# Designing a minibinder against a manganese transport regulator

The target is a manganese transport regulator from the DPANN group, or possibly one domain of it.

Target sequence: MDISKEDYLRVMYELYETEKAGIKSVDVADKLNVSKSSVSQMIRKLNKGGLVFSEPYSKLRFTDKGLNEARRIMHNHRVIETFLKNVLEYDLSKVHEEAHCLEHAFSEDSIKRLDKFLSHPKKSPYGRVIPH

Starting binder sequence: SNNLKPVEFDLKLPLDFEVSDEDIAFLKGELQMVYLEYLSGDYDTKDEAKAAVLLTVNMFIGDVVDKLGLEPVSISEEEAADIYNVLEAAMLAQ

Predicted complex (target, then binder):
Amino acid sequence: MDISKEDYLRVMYELYETEKAGIKSVDVADKLNVSKSSVSQMIRKLNKGGLVFSEPYSKLRFTDKGLNEARRIMHNHRVIETFLKNVLEYDLSKVHEEAHCLEHAFSEDSIKRLDKFLSHPKKSPYGRVIPH
Amino acid sequence: SNNLKPVEFDLKLPLDFEVSDEDIAFLKGELQMVYLEYLSGDYDTKDEAKAAVLLTVNMFIGDVVDKLGLEPVSISEEEAADIYNVLEAAMLAQ
Repeated sequence: MDISKEDYLRVMYELYETEKAGIKSVDVADKLNVSKSSVSQMIRKLNKGGLVFSEPYSKLRFTDKGLNEARRIMHNHRVIETFLKNVLEYDLSKVHEEAHCLEHAFSEDSIKRLDKFLSHPKKSPYGRVIPH
Repeated sequence: SNNLKPVEFDLKLPLDFEVSDEDIAFLKGELQMVYLEYLSGDYDTKDEAKAAVLLTVNMFIGDVVDKLGLEPVSISEEEAADIYNVLEAAMLAQ
């Protein structure tokens, strides 16, 4: 499976939500189960794209552009989680993994329609805020 | 992918602590990848490649100081440019 730029931004956003001091590249590698080299290569691409930067103490942070993109990706992911749990009745232990598998298949229009169908949920099945 | 044939070059890091041979080898491999990325067109200019060296070295230093419990330190743009020039010379000699 090809680990996409969107997968990196989603994982980095998860880390961002729980850690205000900055994002460690080793934690990104652990969550994605990829090598340090793969993380380094993708961080260079995200930095070139203006989505992330490294502060002088080598922690990763989102730019405003990067944070907006990460919020969009996480919105889509958590809308899908809500669908899987509330409509398809997936066990909660499987919802996150299944949403990860599906999140790249939905167009923005499909997510918008799904969000409306679900009556604009405010929180994921895990109690996390669905960002705007 | 991993670089299976790292180029040998004089990598000088302005650090006041020792870095393991394994960590140095890793960084050399990463820097070689930055140069290959430049050759493949991922960077439009040498200045962009030098900025990628700066980012790569400072992420590496950050990982090392965090692992060792040391105070954060980083290299400058000038130091990154010097590393790029040594790397480029070694790559061209291959």

All structures and effects on binding described here were computed by a structure prediction model, and none was measured.

## F26D and Y43P

In the binder's first helix, F26 lay against target K36 and S37, while the binder's loop residue Y43 grazed target R44. The variant ranked far lower than the starting design and could not be placed reliably on the target. Losing the aromatic surface or constraining the loop with proline could each have been responsible.

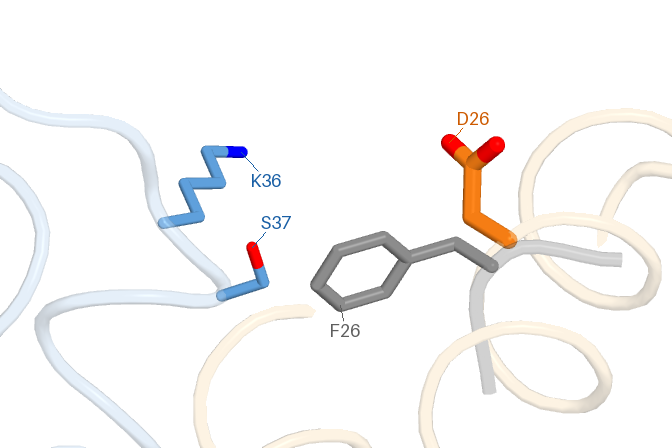
F26D near target K36 and S37, with the old side chain in gray, the new one in orange and target residues in blue. These views use one predicted model apiece and draw its polar contacts as dashes; only those that persist from model to model count as bonds in the text.

## Y43L and E48L

Binder Y43 skimmed target R44, and E48, in the binder's second helix, skimmed target K48. With leucine at both positions, predicted affinity was lower. L43 just reached target K48, and L48 had no lasting partner. Binder M59 gained target L60, but F26 lost target S37. Removing an acid near a lysine may have contributed.

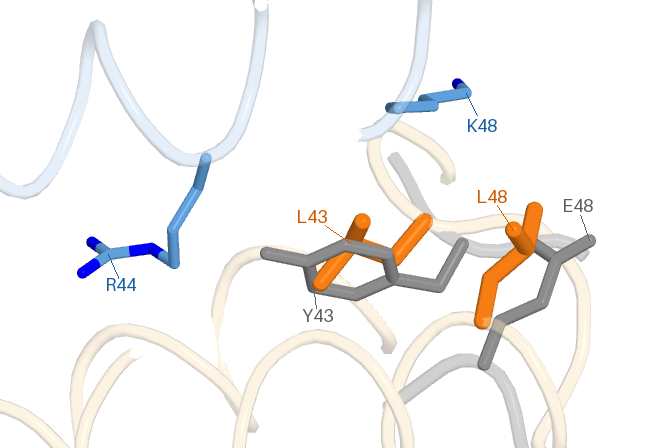
Y43L and E48L with target R44 and K48.

## E48D and M59L

Binder E48 lightly touched target K48, and M59, also in the second helix, rested on target I43. This variant ranked about level with the parent sequence and was not kept. D48 made no persistent contact, L59 reached both I43 and L60 of the target, and binder G62 lost its backbone hydrogen bond to target S58. Leucine seemed an adequate hydrophobic substitute for methionine.

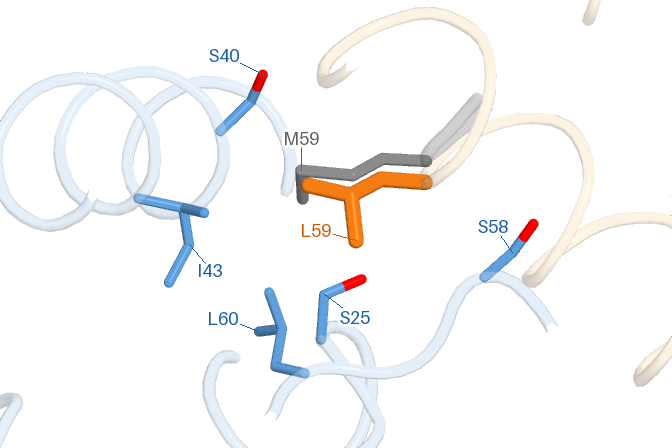
M59L among target S25, S40, I43, S58 and L60.

## L55R and D66E

Both swaps fell in the binder's second helix, where L55 nestled against target I43, R44 and N47, and D66 formed a salt bridge with target K24. The result was a much poorer predicted binder, with no dependable binding mode. Glutamate preserved the charge at 66, so suspicion falls more on R55, a long cation placed beside the target's own R44.

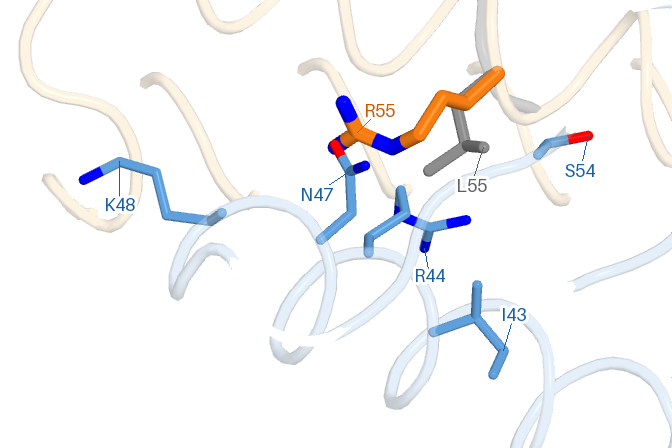
L55R laid onto the earlier design's pose, with target I43, R44, N47, K48 and S54.

## E30F and D44S

From the binder's first helix, E30 hydrogen-bonded to target S37 and S40, lay against S37 and formed a salt bridge with target R44. Binder D44, in a loop, brushed target K48. Predicted affinity was far lower after the swaps.

F30 still touched S37 but could not replace the polar bonds, and S44 had no regular partner. Binder F26 also lost target S37, and T56 its hydrogen bond to target R44. The missing carboxylate at 30 was the likeliest cause.

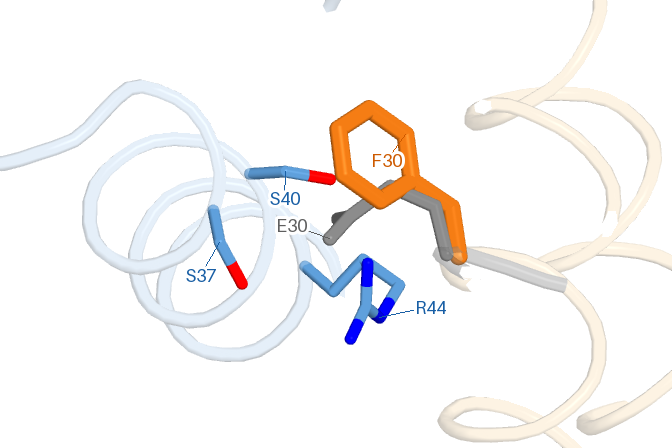
E30F with target S37, S40 and R44.

## K67E and L70K

Neither K67, in the binder's second helix, nor L70, in the following loop, had a consistent target contact. The variant ranked higher and became the parent sequence.

E67 remained unengaged, but K70 made a backbone hydrogen bond to Y57, in a target loop. Binder V65 also settled against Y57, and M59 against target L60. Binder D63 gained a hydrogen bond to target S58, while N58 and G62 lost their backbone bonds to it. This suggests that the region reseated, though neither swap can be credited alone.

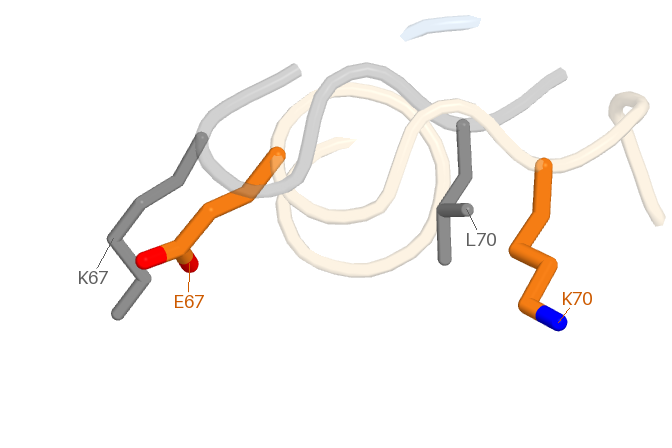
L70K and K67E, with no target residue close enough to be drawn.

## E8D and E71P

Both positions lay in binder loops: E8 had no stable target contact, and E71 grazed target Y57. Predicted affinity was higher, and both swaps were carried forward. D8 and P71 behaved much like the residues they replaced, so the contacts did not explain the gain. Proline may have stiffened the loop beside Y57.

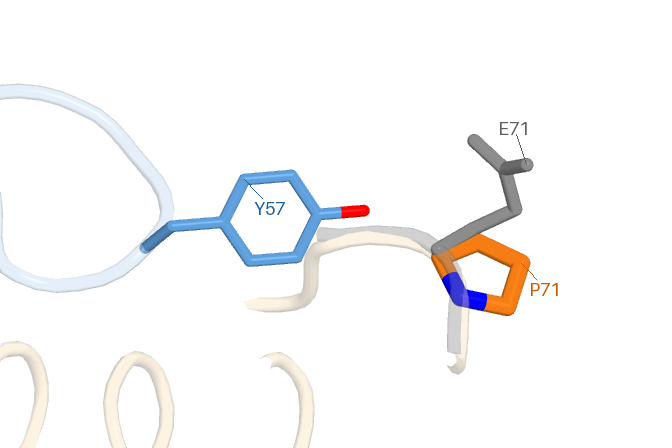
E71P beside target Y57.

## F26Q and T56D

Binder F26 leaned on target K36, and T56, in the second helix, hydrogen-bonded to target R44. The pair ranked much worse than the parent sequence. D56 formed a salt bridge with R44, but Q26 only skimmed K36. The new ion pair may not have repaid the loss of a ring against the lysine's hydrocarbon stem, or aspartate may itself have suited the helix poorly.

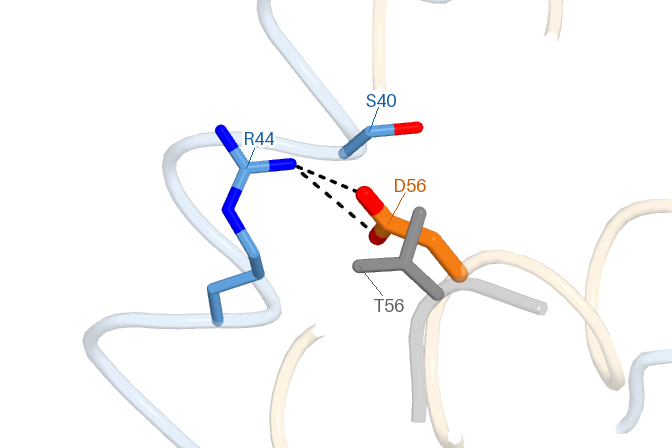
T56D with target S40 and R44.

## E37R and M59K

E37, in the binder's first helix, formed a salt bridge with target R44, while binder M59 lay against target I43 and L60. This variant ranked far lower, and its position on the target was uncertain. Either swap was a plausible cause: R37 set like charges together, and K59 brought a charge to a hydrophobic patch.

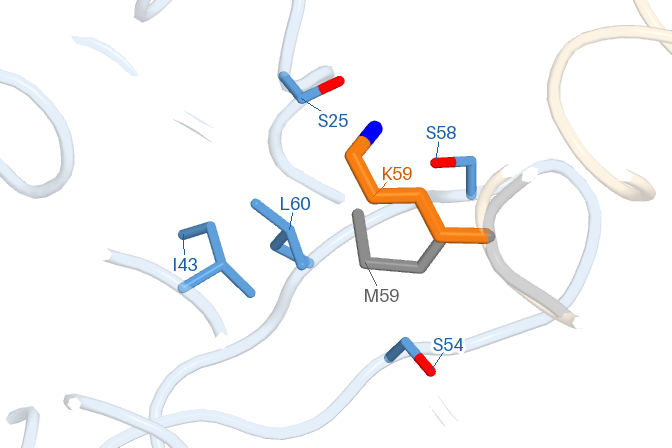
M59K laid onto the earlier design's pose, with target S25, I43, S54, S58 and L60.

## D42E and V65Y

The binder's loop residue D42 brushed target K48, and V65, in the second helix, sat against target Y57. The swaps gave a far poorer predicted binder. E42 kept its faint contact, whereas Y65 no longer held Y57. The larger ring probably did not fit where valine had.

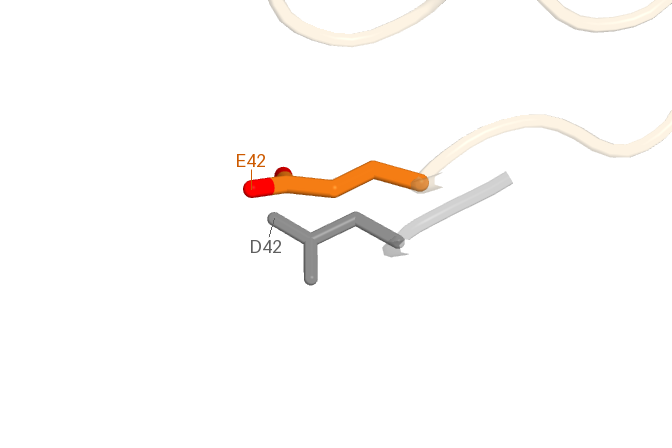
D42E, with no target residue close enough to be drawn.

## F26N and E37I

In the binder's first helix, F26 rested on target K36 and E37 paired with target R44. Predicted affinity was much lower, and no trustworthy complex emerged. Asparagine offered little nonpolar surface and isoleucine no charge, so either loss could have loosened this helix's hold.

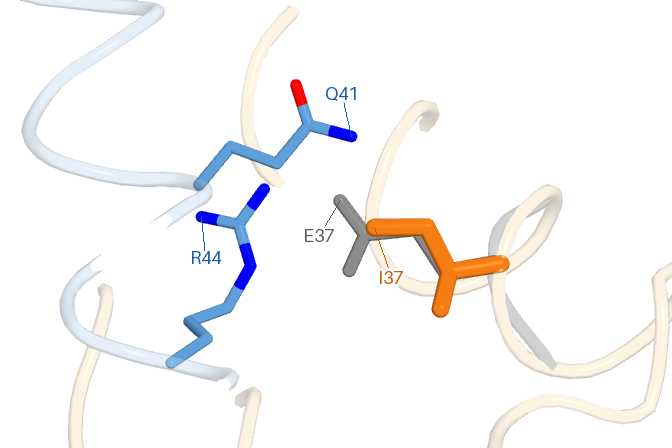
E37I laid onto the earlier design's pose, with target Q41 and R44.

## E30K and D66N

Binder E30 bonded to target S37, S40 and R44. Binder D66 paired with target K24 and by now also lay against target Y57. The variant ranked far worse and had no reliable docked position. Both salt bridges became impossible, and the charge reversal at 30, facing R44, was probably the harsher change.

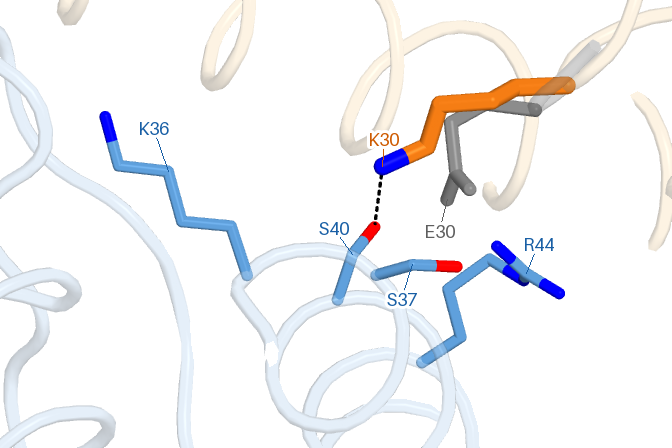
E30K with target K36, S37, S40 and R44.

## E37D and K70H

Binder E37 held its salt bridge to target R44, and K70 its backbone hydrogen bond to target Y57. Predicted affinity fell far below that of the parent sequence. H70 preserved the backbone bond, but D37 no longer engaged the target, and binder D66 lost Y57. Aspartate, one methylene shorter than glutamate, apparently had the charge without the reach.

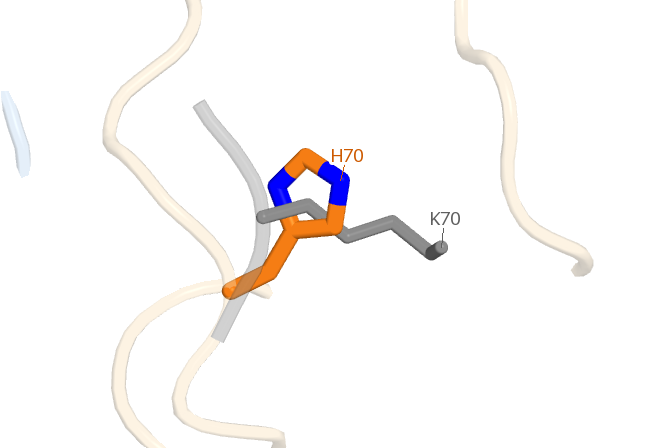
K70H, with no target residue close enough to be drawn.

## L55Q and V65I

Binder L55 lay against target I43, R44 and N47, and V65 against target Y57. Together the swaps ranked much lower. Q55 kept I43 and N47 and hydrogen-bonded to the I43 backbone, but lost R44. I65 retained Y57, while binder P72 lost target P56. A polar residue may have covered leucine's site less well, or the bulkier I65 may have displaced the nearby loop.

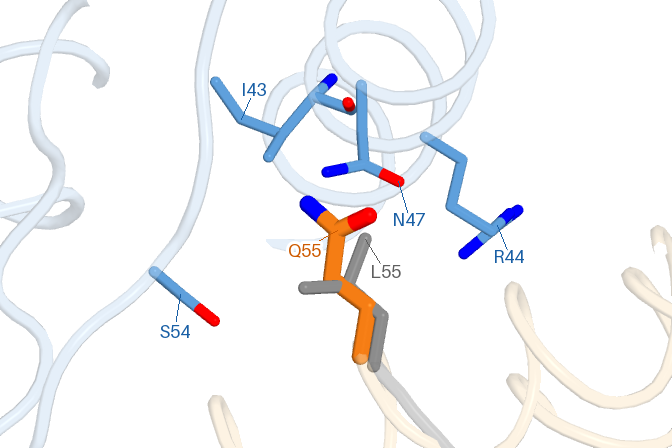
L55Q with target I43, R44, N47 and S54.

## F60V and D66M

In the binder's second helix, F60 had no lasting target contact, while D66 paired with target K24 and touched target Y57. This was a better predicted binder, and it became the parent sequence.

M66 lay against Y57 without the salt bridge, V60 stayed unengaged, and binder L55 lost target I43. The K24 ion pair was thus dispensable here. Methionine may have suited the tyrosine ring better, although V60 could have helped indirectly through the binder's fold.

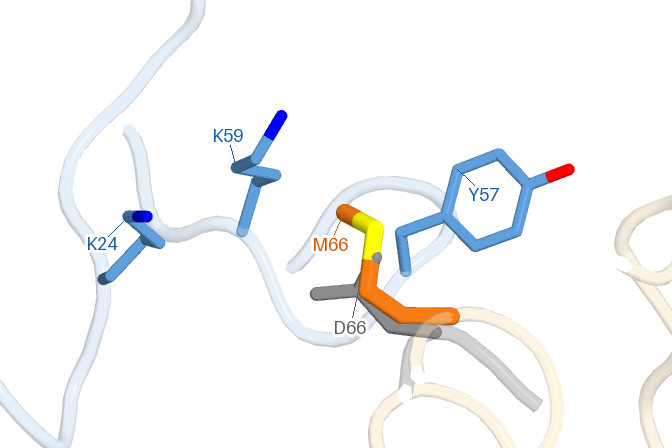
D66M with target K24, Y57 and K59.

## E30A and M59Y

Binder E30 still bonded to target S37, S40 and R44. Binder M59 touched target L60 and made a backbone hydrogen bond to target S58. The variant ranked far below the parent sequence, and the model found no convincing placement. Alanine removed the polar bonds at 30, and tyrosine may have crowded the target's strands.

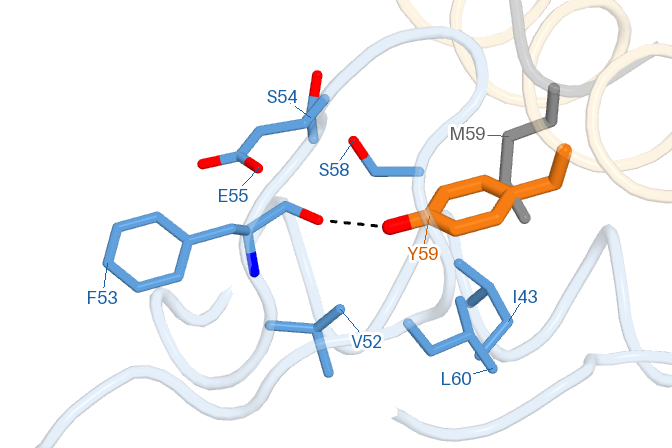
M59Y with target I43, V52, F53, S54, E55, S58 and L60.

## Y43F and M66D

Binder Y43 now rested on target K48, and M66 on target Y57. With these swaps, predicted affinity was far lower.

F43 only grazed K48, and D66 regained target K24 but did not hold Y57. Binder E48 gained a salt bridge to K48, and L55 gained target I43 and S54. However, binder M59 and D63 lost their hydrogen bonds to target S58, and V65 lost Y57. The grip on Y57 and S58 seemed to matter more than the added salt bridges, though the missing hydroxyl at 43 may also have counted.

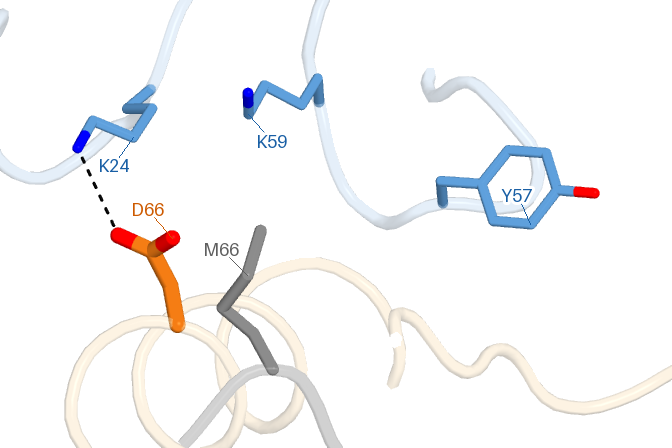
M66D with target K24, Y57 and K59.

## L36V and S76T

Neither L36, in the binder's first helix, nor S76, in a loop, engaged the target consistently. Predicted affinity was essentially unchanged, and the parent sequence was retained. V36 and T76 were equally unengaged, as might be expected of mild swaps outside the contact surface.

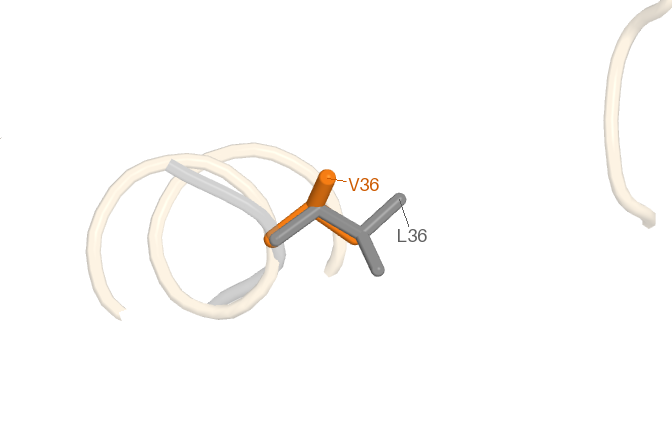
L36V, with no target residue close enough to be drawn.

## The final design

The best design carried E8D, F60V, D66M, K67E, L70K and E71P. It ranked far higher than the starting design, and its interface was predicted with confidence.

Final binder sequence: SNNLKPVDFDLKLPLDFEVSDEDIAFLKGELQMVYLEYLSGDYDTKDEAKAAVLLTVNMVIGDVVMELGKPPVSISEEEAADIYNVLEAAMLAQ

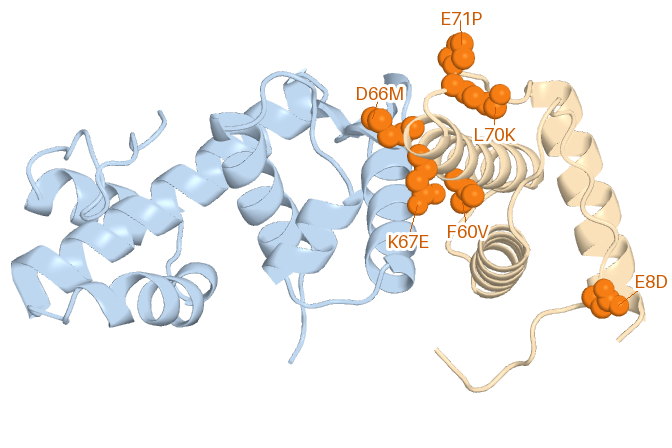
The whole final complex, with the target in pale blue, the binder in pale orange and side chains that differ from the start as orange spheres.

## What this target wants from a binder

Because swaps came in pairs, these preferences are inferences. Against the target's helical face, the predictions favor glutamate at binder positions 30 and 37, both reaching target R44, with E30 also bonding to target S37 and S40. They favor nonpolar surface around these acids: binder F26 on target K36 and S37, V34 on R44, L55 on R44 and N47, and Y43 on K48.

Around the target's Y57 loop and adjoining strands, they favor methionine, or perhaps leucine, at binder 59 against target L60, and binder D63 bonding to target S58. Target Y57 is best met by a small valine at binder 65, methionine at 66, a backbone hydrogen bond from 70, and P72, which also touches target P56.

The predictions disfavor removing or reversing either glutamate's charge, shortening E37, placing polar residues at binder 26 or 55, putting lysine or tyrosine at 59, and enlarging V65. They also gave no advantage to variants that gained a salt bridge while losing nonpolar contact.